# Side-chain swaps in an antibody against an AlpA family protein

The target was the AlpA family phage regulatory protein from Aromatoleum aromaticum.

Target sequence: MSSSATTHAIELGTVKDVAAILTIHEKTVWRWMREDDTFPRQIRLSSACSRWDLNAVRAWIAGRVEVQQ

Starting antibody Fv, numbered sequentially along each chain: VH: QVQLVESGGGLVQPGGSLRLSCAASGLTFEDYYMNWVRQAPGKGLEWVSVISVRGTTTYADSVKGRFTISRHNSKNTLYLEMNSLRPEDTAVYYCARDDLLYDTGMDVWGQGTTVTVSS VL: DIQLTQSPSSLSASVGDRVTITCQASQDISSYLNWYQQKPGKAPKLLIYDANKLHTGVPSRFSASGSGTDFTFTISSLQPEDIATYYCQHDGSGPDGKYTFGGGTKVEIK

Co-folded model of the target and the binder:
Amino acid sequence: MSSSATTHAIELGTVKDVAAILTIHEKTVWRWMREDDTFPRQIRLSSACSRWDLNAVRAWIAGRVEVQQ
Amino acid sequence: QVQLVESGGGLVQPGGSLRLSCAASGLTFEDYYMNWVRQAPGKGLEWVSVISVRGTTTYADSVKGRFTISRHNSKNTLYLEMNSLRPEDTAVYYCARDDLLYDTGMDVWGQGTTVTVSS
Amino acid sequence: DIQLTQSPSSLSASVGDRVTITCQASQDISSYLNWYQQKPGKAPKLLIYDANKLHTGVPSRFSASGSGTDFTFTISSLQPEDIATYYCQHDGSGPDGKYTFGGGTKVEIK
Repeated sequence: MSSSATTHAIELGTVKDVAAILTIHEKTVWRWMREDDTFPRQIRLSSACSRWDLNAVRAWIAGRVEVQQ
Repeated sequence: QVQLVESGGGLVQPGGSLRLSCAASGLTFEDYYMNWVRQAPGKGLEWVSVISVRGTTTYADSVKGRFTISRHNSKNTLYLEMNSLRPEDTAVYYCARDDLLYDTGMDVWGQGTTVTVSS
Repeated sequence: DIQLTQSPSSLSASVGDRVTITCQASQDISSYLNWYQQKPGKAPKLLIYDANKLHTGVPSRFSASGSGTDFTFTISSLQPEDIATYYCQHDGSGPDGKYTFGGGTKVEIK
């Protein structure tokens, strides 16, 4: 029996994409990233270019919903 | 009706310590990031420190290791403990709230309290 | 760290004049820039947030624009009560997380 899961393509997004997924302001994304050690970290492609793994962002919010039940 | 009032400023010698307070009223204090911003005589504004709603702190490099920001939410009070004071710390110190609800800038400021570090 | 360079450092203008102040960031800060007014002896007052949005109660003669590294603040018709120093400010949003003020622009009436 294989334990391999189907790997989705890496989906990178901007701070705007993260904000849309979480239904929060862009500035809140930046603040949560720095304040909450569990929040997904940025991937700095350059000093002026930051991206997030959007699958990690979705997993993060899904985990919080389960805990609050 | 929202009001911030700083206190605790004064004259202190280099190497001394001072604790500033900022009393807040007319707001749900625990919901806001709170800042200290200072202004040396005849100079521009300089950000000093911020404390989040969860108590996470960030400092300007010029004060890191010497200053400690803290908050006491049940007292609606923000604090700045300043140690190892230097003449260049001489300034008017403002507290300011950062409005997380609308993601605006520092929309409410106190009147300031003056710190003078001199021999 | 982000550095903000304001120009000019001071200016004099007549009542009714259009006044323009610029702020240049050392790197791209998107729209994460605010503008403050500080009158002599007073605490700063927020005028503009998120690059171009007027704070509640601010007169419509104040406006601002820009994104990235180049930002502009405008007073469309200078009034006597607008004598103040104006500061741009990066609010720590973005990769650095630290707040920064520009050096200020002192506005006087001729």

All structures and effects of swaps described here were computed predictions, not measurements.

## The CDR3 loops of VH and VL

The first design, VH D98Y + VL S93M + VL G97Y, left computed binding about level. VH Tyr98 gained a hydrogen bond to target Lys27, VL Met93 made a backbone hydrogen bond to target Arg34, and VL Tyr97 lay against that same arginine. However, VL Pro95 lost its packing against target Arg44. The added contacts brought no net benefit, so the starting antibody remained the parent, the best design so far and the basis for the next.

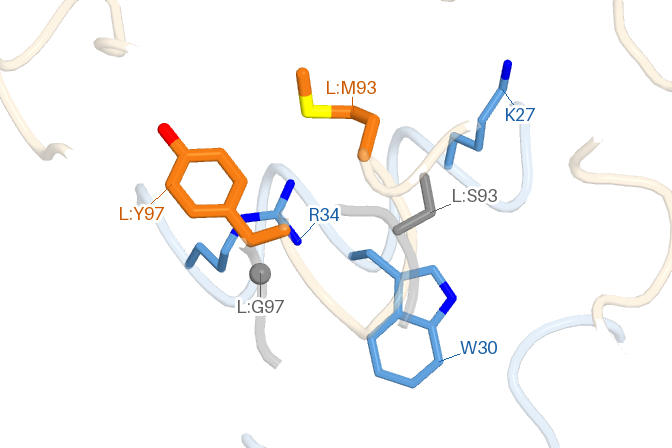
VL S93M + VL G97Y near target Lys27, Trp30 and Arg34, with old side chains in gray, new ones in orange and target residues in blue. Dashes in these pictures mark polar contacts in a single prediction; the text counts only contacts that most of the models share.

With VH L100E, the antibody was predicted to bind about as well as the parent. The leucine had rested against target Arg31, whereas the glutamate only grazed it, forming no salt bridge despite its opposite charge. Target Lys27 also lost a backbone hydrogen bond from VH Asp103 and packing from VL Asp91. The swap was not kept.

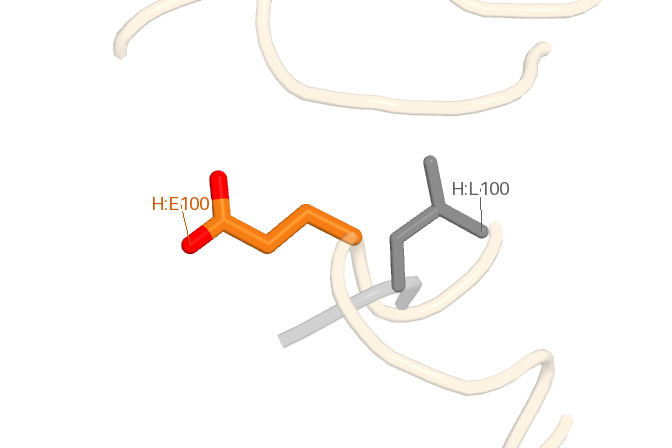
VH L100E, with the parent laid onto the new pose and no target residue near enough to draw.

VL G92N sent computed binding down and was dropped. The glycine had only brushed target Arg34, and the variant could not be placed reliably, so contacts could not explain the loss. The loop may have needed glycine's small size or its ability to adopt unusual backbone angles.

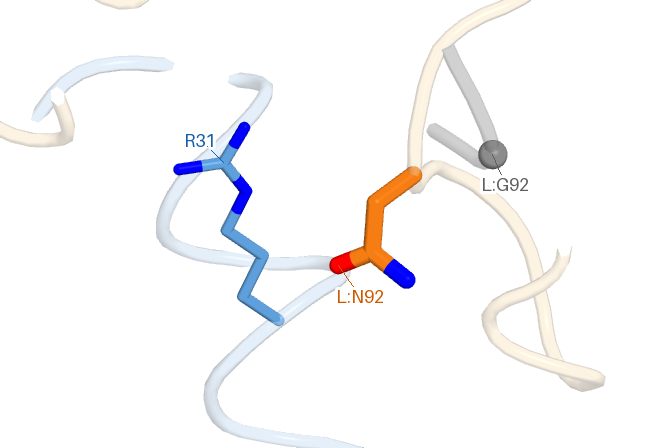
VL G92N near target Arg31, with the variant laid onto the parent's pose.

VH D103Y raised computed binding. In CDR-H3, the aspartate had engaged only target Lys27, through packing and a backbone hydrogen bond. The tyrosine lay against both target His25 and Lys27 and hydrogen-bonded to target Thr28. Its broad ring probably suited the surface formed by a histidine ring and a lysine's hydrocarbon stem. Elsewhere, VL Gln27 and VL Pro95 gained hydrogen bonds to target Ser47 and Gln42, respectively, while VL Asp91 lost its packing against the lysine. This design became the parent.

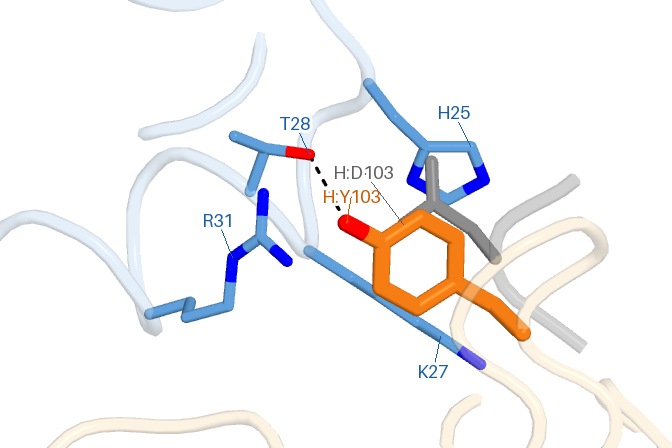
VH D103Y beside target His25, Lys27, Thr28 and Arg31.

## CDR-H2 and the neighboring loops

Computed binding held steady with VH T56I. The threonine had skimmed target Arg34 and Glu35, and the isoleucine skimmed only the arginine. This far out on the rim, a more hydrophobic side chain apparently had little to bury, and the parent stayed.

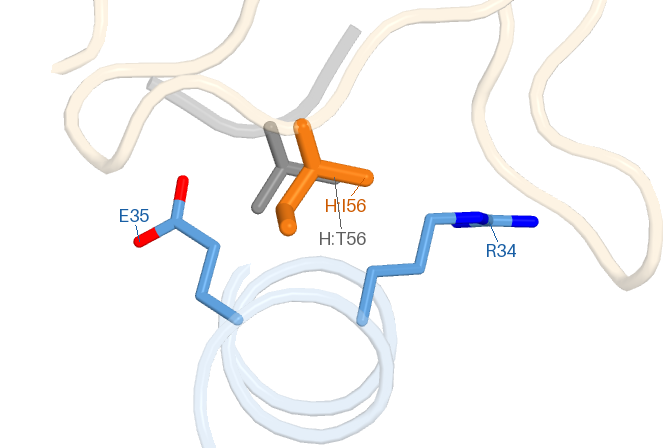
VH T56I near target Arg34 and Glu35.

The design with VH V53I + VH Y103F + VL G94R was predicted to bind far worse and was set aside. VH Ile53 lost the valine's faint contact with target Glu35. VH Phe103 still lay against target His25 and Lys27 but lacked the hydroxyl to bond with target Thr28. VL Arg94 leaned on target Trp30 and gave up the glycine's backbone hydrogen bond to target Arg34, which bonded to VL Gly92 and VL Ser93 instead. Packing around target Glu35 shifted too, from VH Tyr33 and VH Ser52 to VH Thr56. This design alone could not assign the loss to any one swap.

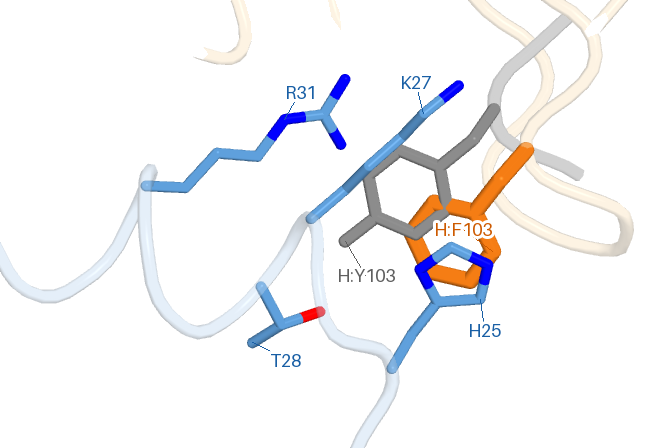
The VH Y103F swap of this design, with target His25, Lys27, Thr28 and Arg31.

## Along the target helix, from Glu26 to Arg34

On its own, VL G94F lowered computed binding. The new ring in CDR-L3 reached target Trp30, but VL Pro95 lost its own contact with that tryptophan. The backbone hydrogen bond to target Arg34 moved from VL position 94 to VL Ser93, and VL Gln27 lost its bond to target Ser47. A side chain here seemed to rearrange a loop that fitted better with glycine, which was retained.

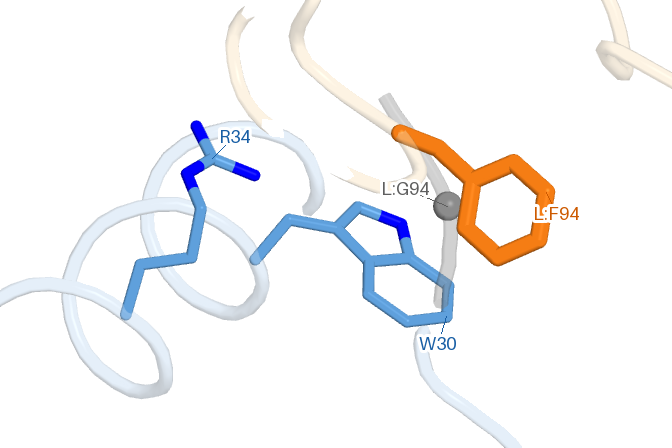
VL G94F beside target Trp30 and Arg34.

Tried alone, VH Y103F made little difference to computed binding. The hydrogen bond to target Thr28 disappeared, but the ring stayed against target His25 and Lys27 and also met target Arg31. This suggested that the ring mattered more than the hydroxyl, and that the earlier triple swap had suffered from its other changes or their combination. The parent kept its tyrosine.

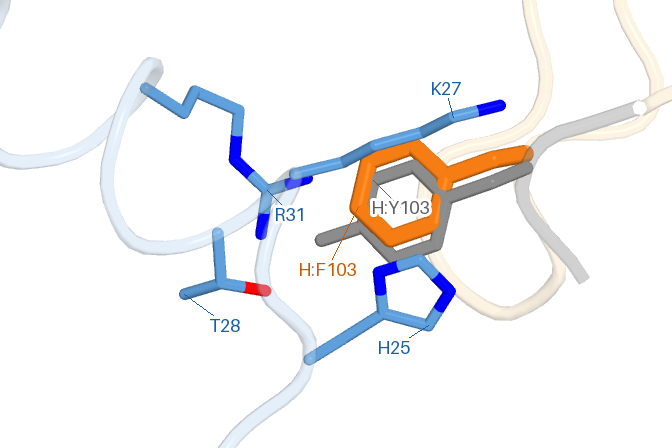
VH Y103F alone, among target His25, Lys27, Thr28 and Arg31.

With VL S93W, computed binding went up. The serine had packed only against target Lys27, while the tryptophan spanned target Lys27, Trp30, Arg31 and Arg34, along one face of the helix. A large, flat indole can cover both an aromatic neighbor and the long stems of basic residues, which plausibly explained the gain. New hydrogen bonds linked VH Tyr103 to target Arg31 and the VL Gly92 backbone to target Arg34, although VL Pro95 lost its bonds to target Arg34 and Gln42. The new parent carried VH D103Y + VL S93W.

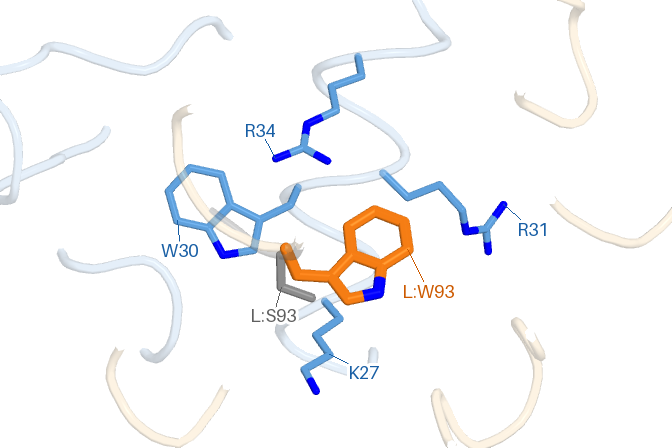
VL S93W with target Lys27, Trp30, Arg31 and Arg34.

VL Y32F + VL G94D + VL G97S brought computed binding sharply down. In CDR-L1, VL Phe32 preserved the tyrosine's packing but lost its hydrogen bonds to target Glu26 and Trp30. VL Asp94 kept the backbone bond to target Arg34, VL Ser97 added a bond to that arginine, and VL Ser30 bonded to target Lys16 and Glu26. Meanwhile, VL Trp93 came away from target Arg34, and VL Pro95 from target Arg44. Either the missing hydroxyl or the replaced glycines could have been responsible, and none of the swaps was kept.

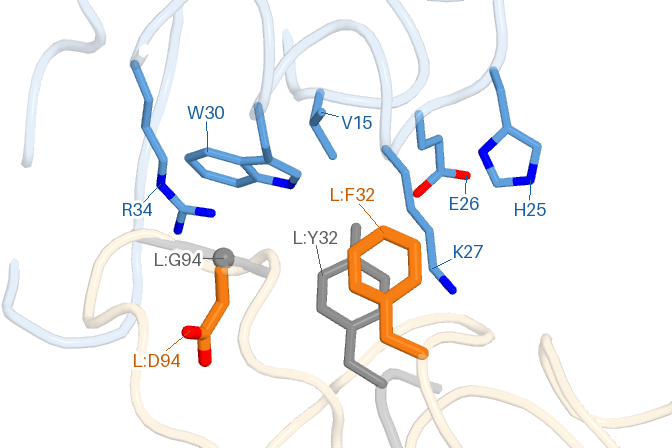
VL Y32F + VL G94D with target Val15, His25, Glu26, Lys27, Trp30 and Arg34.

Next came VH V53P + VL G92R + VL G94P, predicted to bind much worse than the parent. Both VL glycines had made backbone hydrogen bonds to target Arg34, while VH Val53 had scarcely reached target Glu35. No dependable pose emerged, leaving the new contacts unknown. Rigid prolines and a bulky arginine might have distorted the loops. The parent stood.

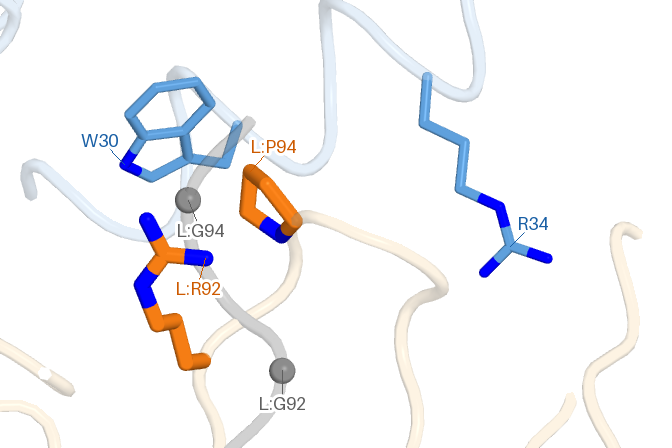
VL G92R + VL G94P near target Trp30 and Arg34.

For VH Y103E + VL Q27N + VL D91Y, computed binding fell steeply. The swaps removed the VH ring that covered target His25, Lys27 and Thr28, shortened a VL side chain lying near target Ser47 and Ala48, and took away the VL carboxylate that formed a salt bridge with target Lys27. Losing the ring or the charge pair was a plausible cause, but the new pose was too uncertain to tell. This design was discarded.

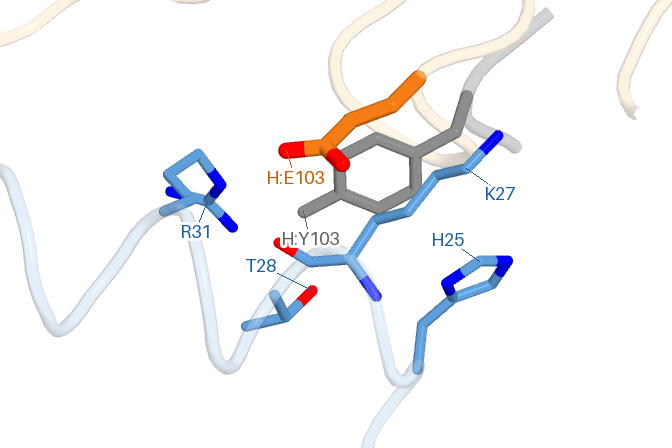
VH Y103E, laid onto the parent's pose, with target His25, Lys27, Thr28 and Arg31.

## The flanks: target Arg31, Glu35 and Arg44

The combination VH S52T + VH D98E + VH L100V was predicted to bind better. VH Thr52 grazed target Arg34 as well as target Glu35, which the serine had already brushed. VH Glu98, like the aspartate, had no lasting target contact, and VH Val100 rested against target Arg31 as the leucine had. Farther away, VL Pro95 regained its backbone hydrogen bond to target Gln42. These small differences did not clearly explain the improvement or single out a swap. All three passed into the new parent.

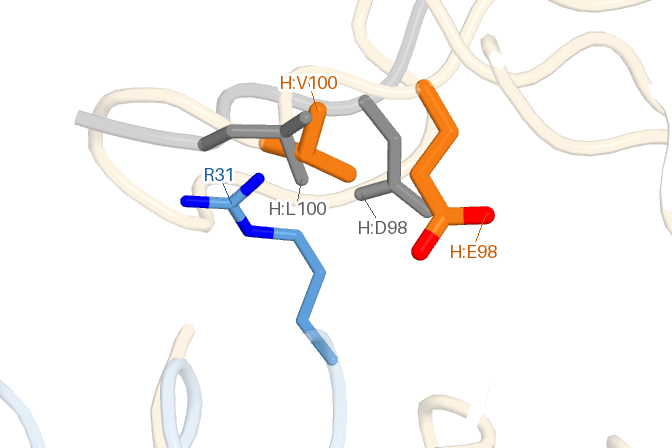
VH D98E + VH L100V with target Arg31.

After VL P95Y, computed binding dropped. The proline had nestled against target Trp30 and Arg44 and bonded through its backbone to target Gln42, whereas the tyrosine found no stable contact. VL Gln27 also lost its hold on target Ser47 and Ala48, and VL Gly92 its bond to target Arg34. Proline probably both filled this spot and shaped the loop, and it stayed in the parent.

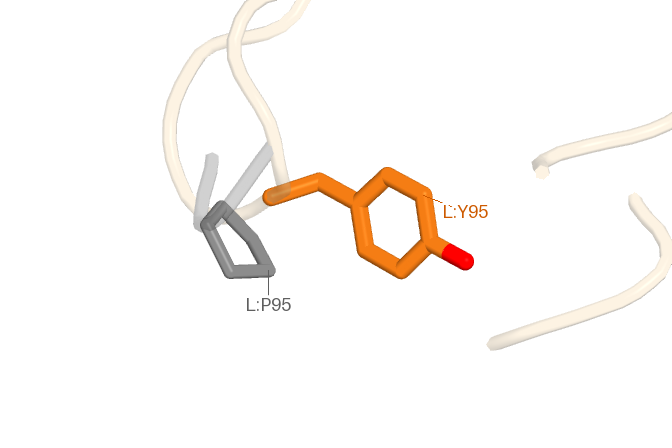
VL P95Y, with the parent superposed on the new pose and no target residue close enough to show.

VH Y33W left computed binding essentially unchanged. Like the tyrosine, the tryptophan in CDR-H1 lay against target Arg31 and Glu35 and hydrogen-bonded to the glutamate. It also reached target Arg34, which gained a bond from VH Thr58 but lost its contacts with VL Gly92 and VL Trp93. The arginine appeared simply to trade partners, and the swap was not adopted.

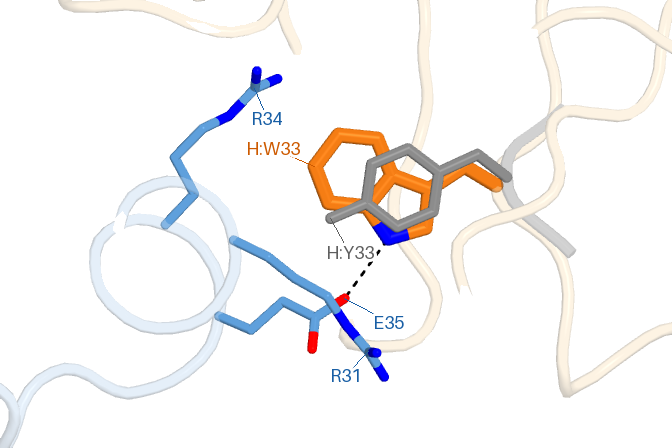
VH Y33W beside target Arg31, Arg34 and Glu35.

## The whole interface

The best design carried VH S52T + VH D98E + VH L100V + VH D103Y + VL S93W. It was predicted to bind far better than the starting antibody, with moderate confidence in the modelled interface.

Its sequence: VH: QVQLVESGGGLVQPGGSLRLSCAASGLTFEDYYMNWVRQAPGKGLEWVSVITVRGTTTYADSVKGRFTISRHNSKNTLYLEMNSLRPEDTAVYYCAREDVLYYTGMDVWGQGTTVTVSS VL: DIQLTQSPSSLSASVGDRVTITCQASQDISSYLNWYQQKPGKAPKLLIYDANKLHTGVPSRFSASGSGTDFTFTISSLQPEDIATYYCQHDGWGPDGKYTFGGGTKVEIK

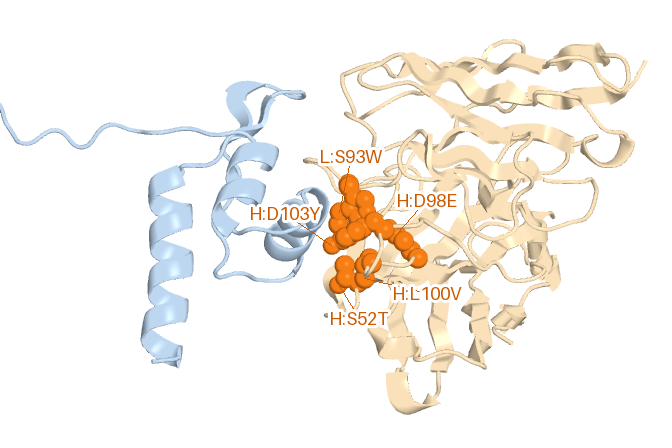
The final complex, with the target in pale blue, the antibody in pale orange and side chains that differ from the start as orange spheres.

The predictions favored aromatic side chains along the target's basic helix: tryptophan at VL 93 across target Lys27, Trp30, Arg31 and Arg34, and tyrosine or phenylalanine at VH 103 against target His25 and Lys27. At VH 33, tyrosine and tryptophan served about equally, each offering a ring and a hydrogen bond to target Glu35.

Polar contacts surrounded these rings in the best model. VL Asp50 and VL Asp91 formed salt bridges with target Lys27, VL Asp96 paired with target Arg44, and VL Tyr32 bonded to target Glu26 and Trp30, though none of these was tested alone.

The predictions also favored keeping VL Gly92, VL Gly94 and VL Pro95, since every design that replaced one lowered computed binding. The swaps to avoid were those that put new side chains at these three CDR-L3 positions, even when they offered an extra contact with the target.